Designing a minibinder against a MIP18 family-like protein

The chemical problem at this site is to cover exposed hydrophobic side chains while accommodating the charges and backbone groups between them. The target is a MIP18 family-like domain-containing protein from the Bacteroidota/Chlorobiota group, and the surface joins a loop of acidic residues and prolines to a C-terminal stretch rich in methionine, leucine and phenylalanine. A 72-residue helical minibinder meets it mainly with its first and third helices. All structures here are models, so every effect on binding is a prediction rather than a measurement.

Target sequence: MERDFLRDGREADDLSELEDGMVQVMRTIYDPEIPVPIWDLGLIYGWTIEDAPEADGKDVTVKMTLTAPNCPAAETLPAEVEQGVNALEGVAHAKIDLVFVPSYSMEMLSDEARLTLGFM

Starting binder: GPPAEYRERPLALWRELVAKMKEIKGENPSPEEFERRARETAKKFIDAFKRVGMSPSMFRELFEYLLRLLLQ

The predicted pose of the binder on its target:
């Protein structure tokens, strides 16, 4: 079964077990500058999940951004997400689609991040 | 990645800045005086944030966002 998820807010609902696992991975990964998980920072824009054509399991593409196009995290964060998602049960292959549209802004912070950073 | 203590140190430092700005706000200064004092306070934190891995440009973005919220 194919799944195309576009994150259109700071919360995600109606997630499958695999997708819940993906979010838990993303909550363990931190930006090197801002001390909150990349999920709560709003760096994950969405994903696609497809049946793998020649293997058991799913092919996952995660669409994500960085706080700036040339930030020091440009090699580190996508690799951490790719490795964490690829290690999940049921994932045959994971890859990262790194994008810069829409541009990142502080408006993308989740409510949890806002509470942590004292913005609420 | 770095040990958990590196994540805790930047957050504790940020909370300290937030607390100082809220303390200034609680003294009920004029908006102009609040902004001046808030910026003076923030300058004292720049080098500390650099040492824990936050660039001055990222610090400015976070600070300007906090300042805007507190001036509302």
């Amino acid at each position: 079964m194919e799944r195309d998820f576009l994150r259109d807010g700071r919360e995600a609902d109606d997630l499958s077990e695999l997708e819940d696992g993906m979010v838990q991975v993303m909550r363990t990964i931190y930006d090197p500058e801002i001390p909150v998980p990349i999920w709560d920072l709003g760096l994950i824009y969405g994903w696609t999940i497809e049946d793998a054509p020649e293997a058991d399991g799913k092919d996952v593409t995660v669409k994500m951004t960085l706080t700036a196009p040339n930030c020091p995290a440009a090699e580190t964060l996508p690799a951490e997400v790719e490795q964490g998602v690829n290690a999940l049960e049921g994932v045959a292959h994971a890859k990262i689609d790194l994008v810069f549209v829409p541009s990142y802004s502080m408006e993308m912070l989740s409510d949890e991040a806002r509470l942590t950073l004292g913005f609420m | 990645g770095p040990p958990a203590e590196y994540r805790e140190r930047p957050l504790a430092l940020w909370r300290e800045l937030v607390a100082k700005m809220k303390e200034i706000k609680g003294e009920n200064p004029s908006p102009e005086e609040f902004e001046r004092r808030a910026r003076e306070t923030a300058k004292k934190f720049i080098d500390a944030f650099k040492r824990v891995g936050m660039s001055p440009s990222m610090f400015r973005e976070l600070f300007e966002y906090l300042l805007r919220l507190l001036l509302q």

The first step makes two mutations in the binder, R15N and Y65K. Arg15, in helix 1, only grazes target Thr116, while Tyr65, in helix 3, packs against target Met106 and Phe119 and hydrogen-bonds to Arg114. The predicted effect is strongly negative. Asn15 remains marginal, and Lys65 keeps only Phe119 while bringing a positive charge near target Arg114. Repulsion and lost packing are plausible causes, though the mutations are not separated.

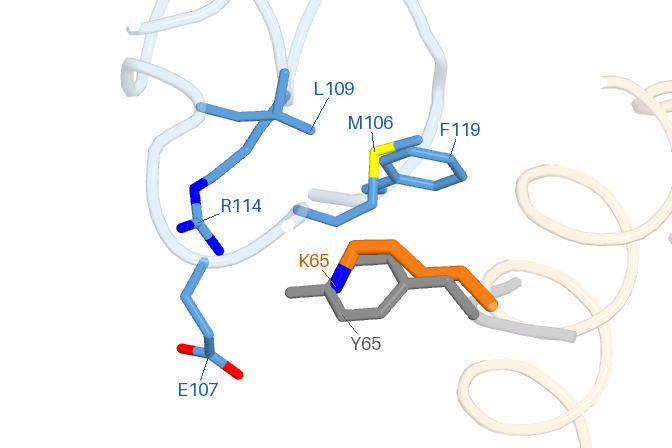
Y65K beside target Met106, Arg114 and Phe119, with the old side chain gray, the new one orange and target residues blue. Dashes in these pictures mark polar contacts in a single prediction; a bond that most other predictions lack is treated as absent in the text.

Again from the starting design, Y6L replaces a helix 1 tyrosine with no steady target contact, and M54V a loop methionine that brushes target Glu33. The result is a much poorer predicted binder. Leu6 and Val54 engage the target as little as their predecessors, so the contacts offer no explanation.

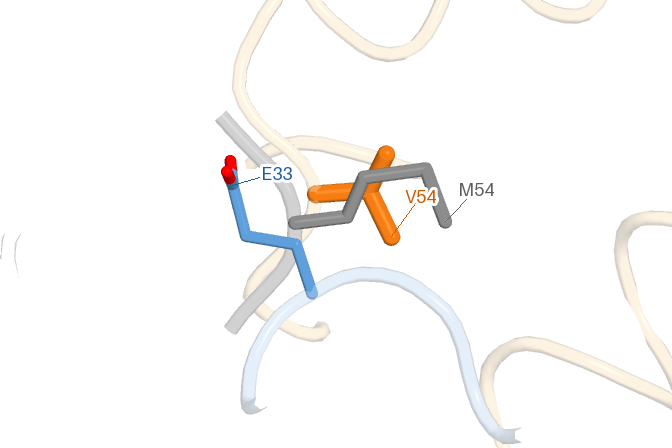
M54V near target Glu33.

Next come P10R and L66A. Pro10, in helix 1, rests on target Pro35, and Leu66, in helix 3, on target Phe119. The pair is predicted to strengthen binding and gives the best design so far. Arg10 lies along target Glu33 and hydrogen-bonds to the backbone of Pro32 and Glu33, while Ala66 still reaches Phe119. Binder Met54 gains packing on target Glu33 and Tyr65 on Leu109, although Leu62 leaves Phe119. Arginine's hydrogen-bond donors suit exposed carbonyls, and removing proline may steady the helix, but either mutation could supply the gain.

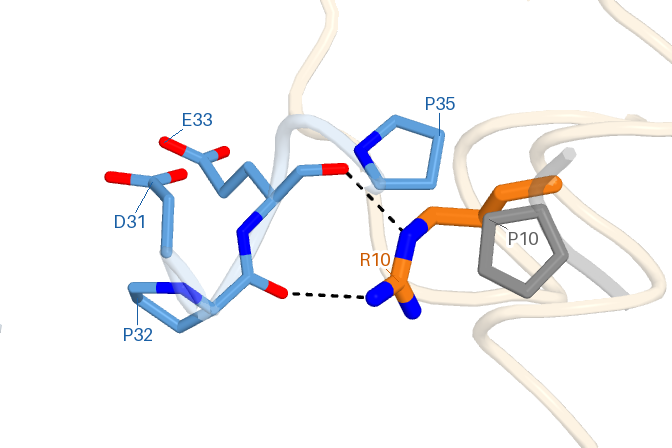
P10R beside target Asp31, Pro32, Glu33 and Pro35.

On this new background, L11Y changes the helix 1 leucine lying against target Pro35 and Thr116, and M54Q the methionine now on target Glu33. Predicted binding weakens sharply. Tyr11 keeps both partners, but Gln54 hardly reaches Glu33. Despite gains elsewhere, binder Trp14 loses its packing on target Phe119 and its hydrogen bond to the Leu117 backbone, suggesting that the larger ring may shift helix 1.

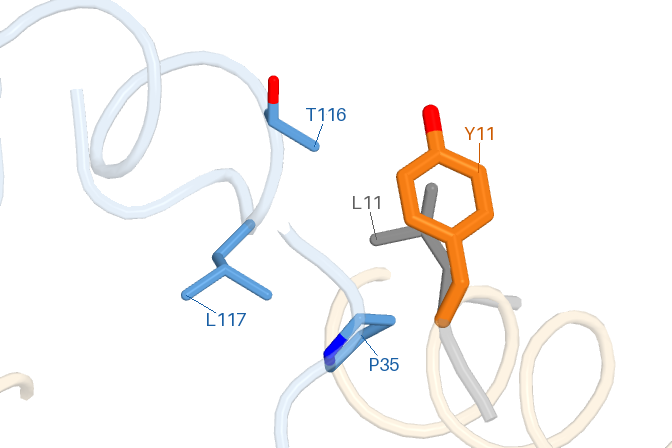
L11Y with target Pro35, Thr116 and Leu117.

R15Y and Y65I follow. Binder Arg15 now hydrogen-bonds to the backbone of target Leu115 and Thr116, while Tyr65 covers target Met106, Glu107, Leu109 and Phe119 and bonds to Arg114. This is a far poorer predicted binder, with no reliable bound arrangement from which to read contacts. Losing anchors on both helices at once may be too much.

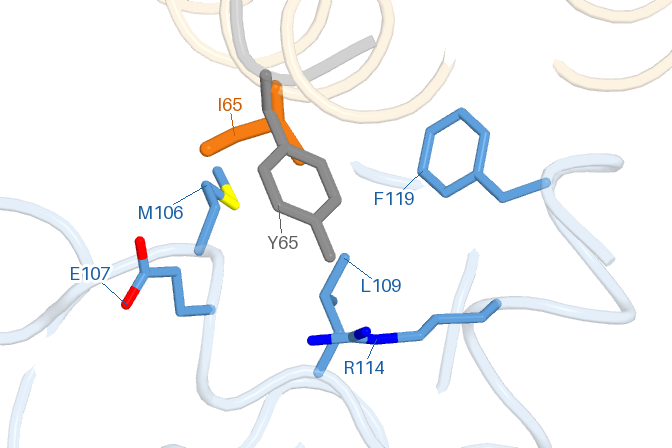
Y65I with target Met106, Glu107, Leu109, Arg114 and Phe119.

The next step pairs P2L, at an N-terminal proline without a steady partner, with L62F, at a helix 3 leucine touching target Met106. The predicted effect is large and negative. Leu2 skims target Pro32, and Phe62 reaches target Ile34 and Leu117 as well as Met106, while binder Tyr65 loses target Glu107. The ring may crowd the interface, but the contacts do not settle the cause.

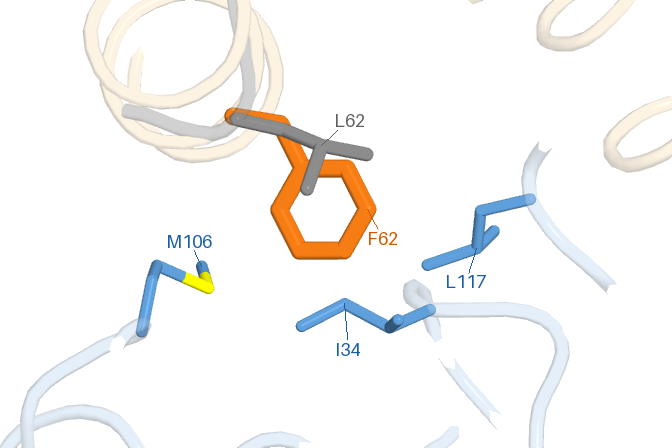
L62F among target Ile34, Met106 and Leu117.

E61A removes a helix 3 glutamate that only just reaches target Met106. Predicted binding is essentially unchanged, and the mutation is not kept. Ala61 is equally peripheral, so the carboxylate probably contributes little.

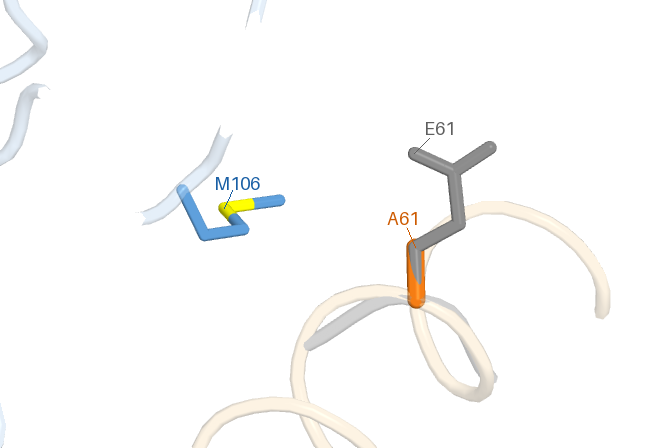
E61A near target Met106.

R7Y replaces the helix 1 arginine packed against target Tyr30 and Pro35. It is predicted to weaken binding. Tyr7 retains both partners and adds a hydrogen bond to the Pro35 backbone, while binder Arg10 gains Pro35 packing. These contacts do not account for the loss, and they show that an extra hydrogen bond guarantees nothing.

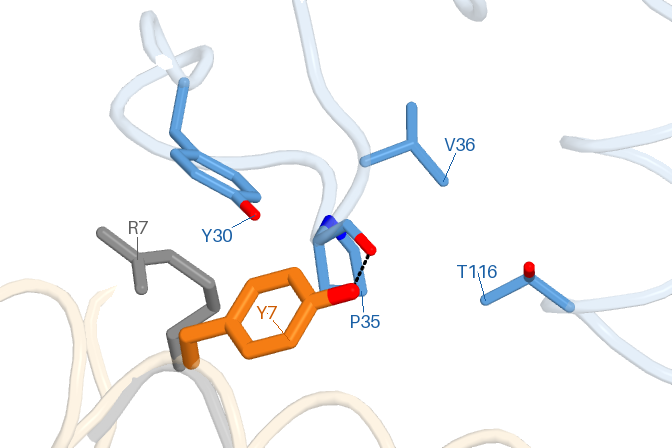
R7Y with target Tyr30, Pro35, Val36 and Thr116.

P2I and Y65R alter the binder's unengaged proline and its tyrosine spanning target Met106, Glu107, Leu109, Arg114 and Phe119. The variant is a much poorer predicted binder. Ile2 finds no steady partner, Arg65 holds only Phe119, and binder Arg68 loses its salt bridge to target Glu107. As with lysine, a flexible cation seems a poor substitute for a broad ring here.

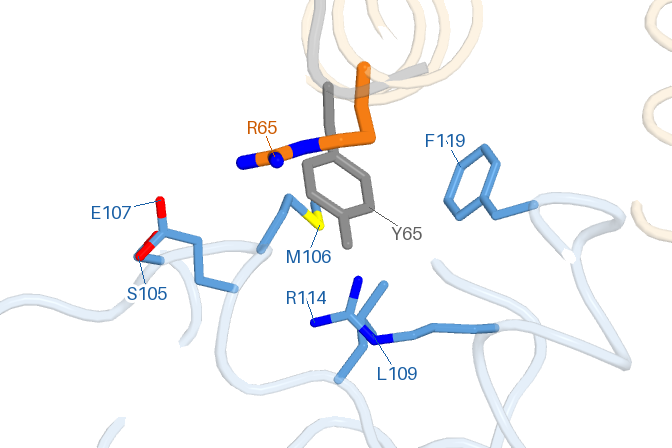
Y65R with target Met106, Glu107, Leu109, Arg114 and Phe119.

Y6L now returns alone, at a binder position that still has no steady contact. The predicted effect is positive, making this the best design so far. Leu6 does not engage the target either, so the benefit may lie within the binder, perhaps through leucine's preference for helices.

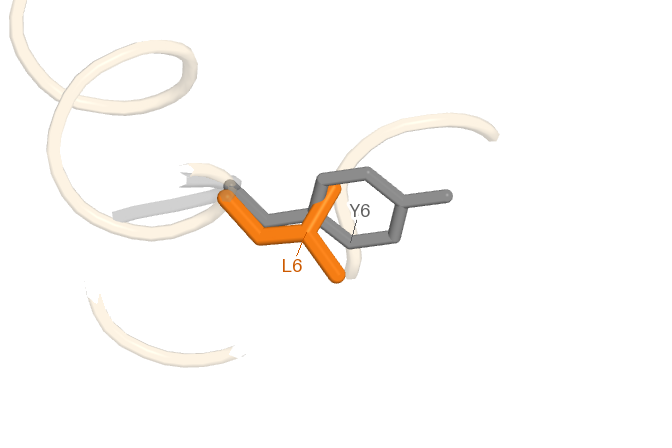
Y6L, with no target residue close enough to be drawn.

With Leu6 in place, V18A shortens a helix 1 valine that grazes target Leu117, Gly118 and Phe119, and M54V replaces the methionine on target Glu33. Together they give a better predicted binder, and both are carried forward. Ala18 packs against Gly118 and Phe119, whereas Val54 scarcely meets Glu33. Binder Pro2, Arg10 and Leu11 gain target Pro32, Pro35 and Leu117 respectively, though Arg7 loses Pro35 and Trp14 its backbone hydrogen bond. Alanine may let the helix sit closer, but its contribution is not isolated. The best design so far now contains both Y6L and M54V, which fared badly on the starting design, so context evidently matters.

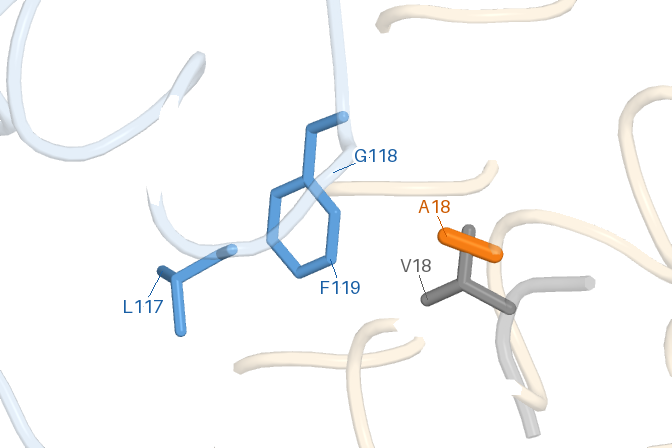
V18A beside target Leu117, Gly118 and Phe119.

R7N and S55R change the arginine on target Tyr30 and the loop serine that hydrogen-bonds to target Glu33 through both backbone and side chain. The predicted effect is neutral, and neither is retained. Asn7 packs on target Pro35 instead, while Arg55 keeps the backbone bond and adds packing and a salt bridge with Glu33. An exposed ion pair may be worth little more than serine's hydrogen bond, or the mutations may cancel.

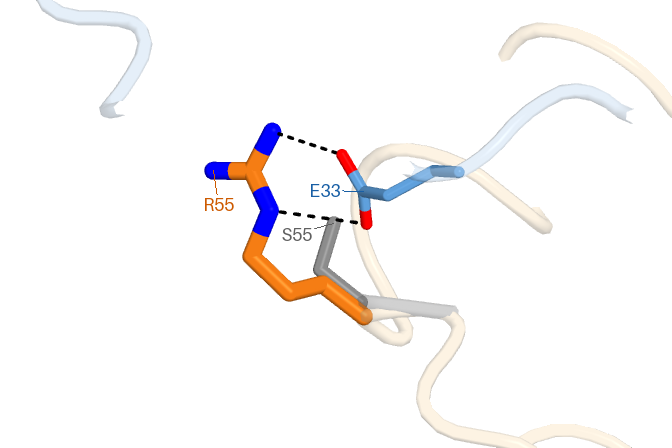
S55R beside target Glu33.

M58R replaces the helix 3 methionine touching target Glu33, Ile34, Thr67 and Met106, and A66L restores leucine where alanine meets target Phe119. Predicted binding stays about level, so the best design so far stands. Arg58 loses Met106 but keeps packing on Glu33 and Ile34, forming a salt bridge to Glu33 and a hydrogen bond to Thr67. Leu66 still meets Phe119, while binder Ala18, Leu62 and Leu69 each give up some packing. Polar gains may offset these losses.

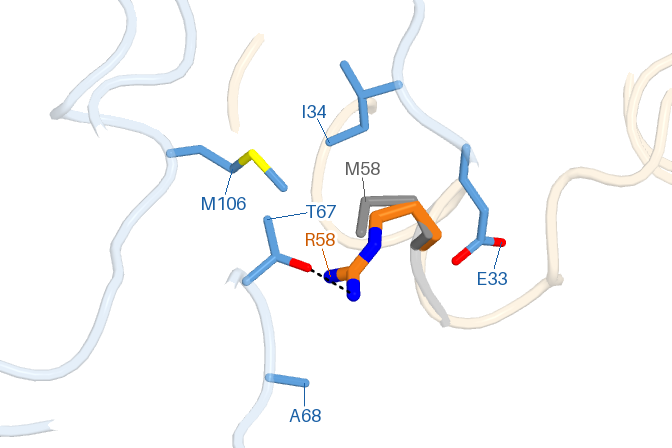
M58R with target Glu33, Ile34, Thr67 and Met106.

R7M and L11N act on helix 1, where Arg7 touches target Tyr30 and Leu11 sits against target Pro35, Thr116 and Leu117. They are predicted to weaken binding greatly. Met7 reaches Tyr30 and Pro35, but Asn11 retains only Pro35, and binder Arg15 loses its bonds to the backbone of target Leu115 and Thr116. A polar amide in this largely nonpolar niche is the likelier culprit.

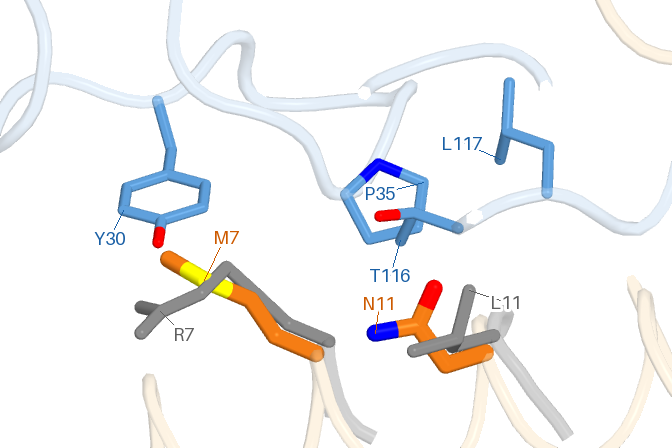
L11N and R7M with target Tyr30, Pro35, Thr116 and Leu117.

L11F changes the same leucine alone, against target Pro35, Thr116 and Leu117. The predicted effect is strongly negative. Phe11 keeps Pro35 and Thr116 but loses Leu117, and binder Pro2 leaves target Pro32. Taken with the tyrosine and asparagine variants, this suggests that the niche needs leucine's shape as well as its hydrophobicity.

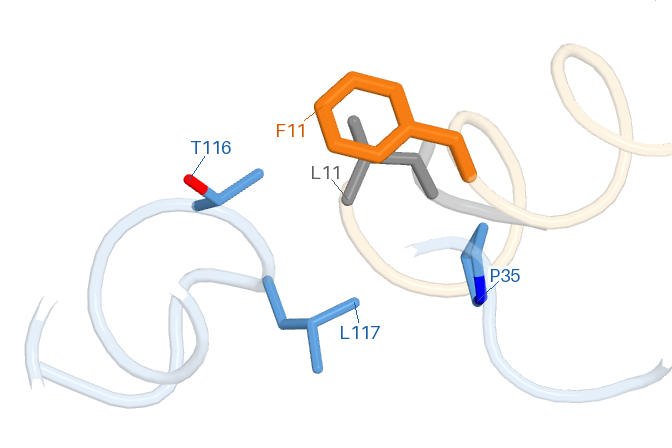
L11F with target Pro35, Thr116 and Leu117.

A18P replaces the binder alanine lying on target Gly118 and Phe119. Predicted binding becomes much weaker. Pro18 keeps only Phe119, binder Leu11 loses target Leu117, and binder Lys22 loses a hydrogen bond to the backbone of target Met120. Binder Trp14 picks up target Glu33 and Ile34. Proline lacks the amide hydrogen a helix needs, and probably distorts this stretch.

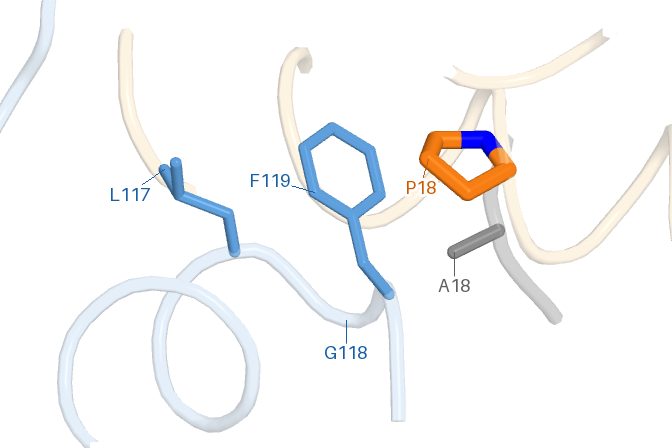
A18P beside target Leu117, Gly118 and Phe119.

L11R and W14R alter neighboring turns of helix 1, where Leu11 contacts target Pro35, Thr116 and Leu117, and Trp14 contacts target Pro35, Leu117 and Phe119. This gives a far poorer predicted binder. The modeling finds no dependable placement for it, plausibly because charges would have to be buried against a hydrophobic surface.

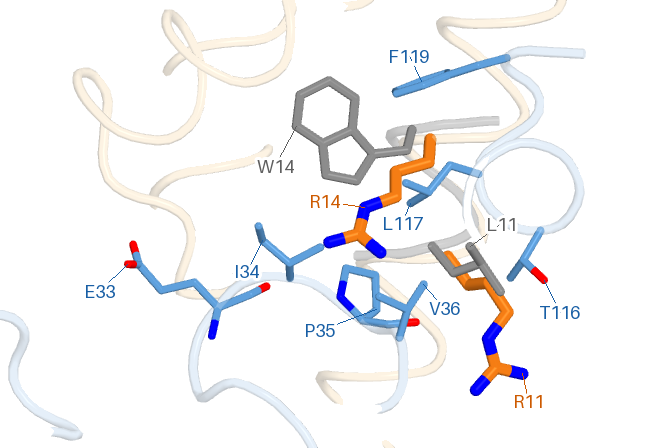
W14R and L11R laid onto the earlier design's pose, with target Ile34, Pro35, Thr116, Leu117 and Phe119.

Y65H and A66S change the tyrosine spanning target Met106, Glu107, Leu109, Arg114 and Phe119, and the alanine on Phe119. The predicted effect is negative, by a wide margin. His65 preserves most of these contacts and adds a hydrogen bond to the Met106 backbone, but misses Leu109. Ser66 still touches Phe119, which binder Ala18 now leaves. Smaller or more polar groups may cover this patch less well, though the blame cannot be divided.

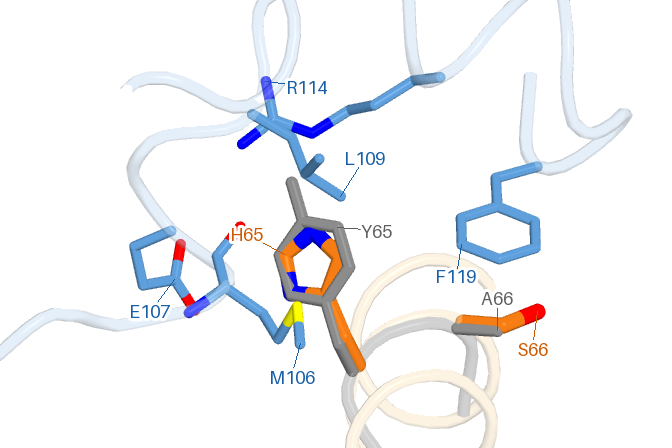
Y65H and A66S with target Met106, Glu107, Leu109, Arg114 and Phe119.

The best design overall carries Y6L, P10R, V18A, M54V and L66A. It is a far better predicted binder than the start, with a confidently modeled interface.

Final binder: GPPAELRERRLALWRELAAKMKEIKGENPSPEEFERRARETAKKFIDAFKRVGVSPSMFRELFEYALRLLLQ

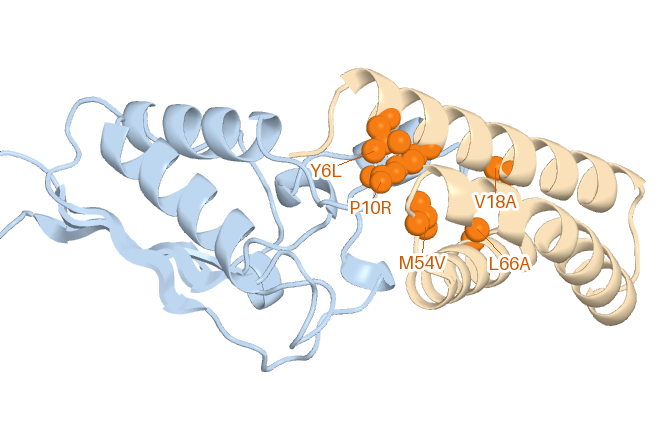
The final complex, with the target pale blue, the binder pale orange and side chains that differ from the start as orange spheres.

The predictions favor a closely fitted hydrophobic center over target Pro35, Leu117 and Phe119. On binder helix 1, that means leucine at 11, tryptophan at 14 and a small, helix-friendly residue at 18. On helix 3 they favor tyrosine at 65, which covers target Met106, Leu109 and Phe119 while bonding to Arg114, supported by Leu62, Leu69 and alanine or leucine at 66. Every replacement of Tyr65 fares badly, although each comes with a second mutation.

Around that center, the favored design offers hydrogen-bond donors to the target's backbone from Arg10, Arg15 and Lys22, and meets target Glu33 with Ser55 and Glu107 with Arg68. Binder positions 55, 58 and 61 appear more forgiving, and leucine at 6 helps in the improved background without steady target contact. The predictions argue most directly against phenylalanine at 11, proline at 18 and tyrosine at 7. Paired mutations also caution against polar or charged groups in the hydrophobic center, a cation at 65 and extra bulk at 62.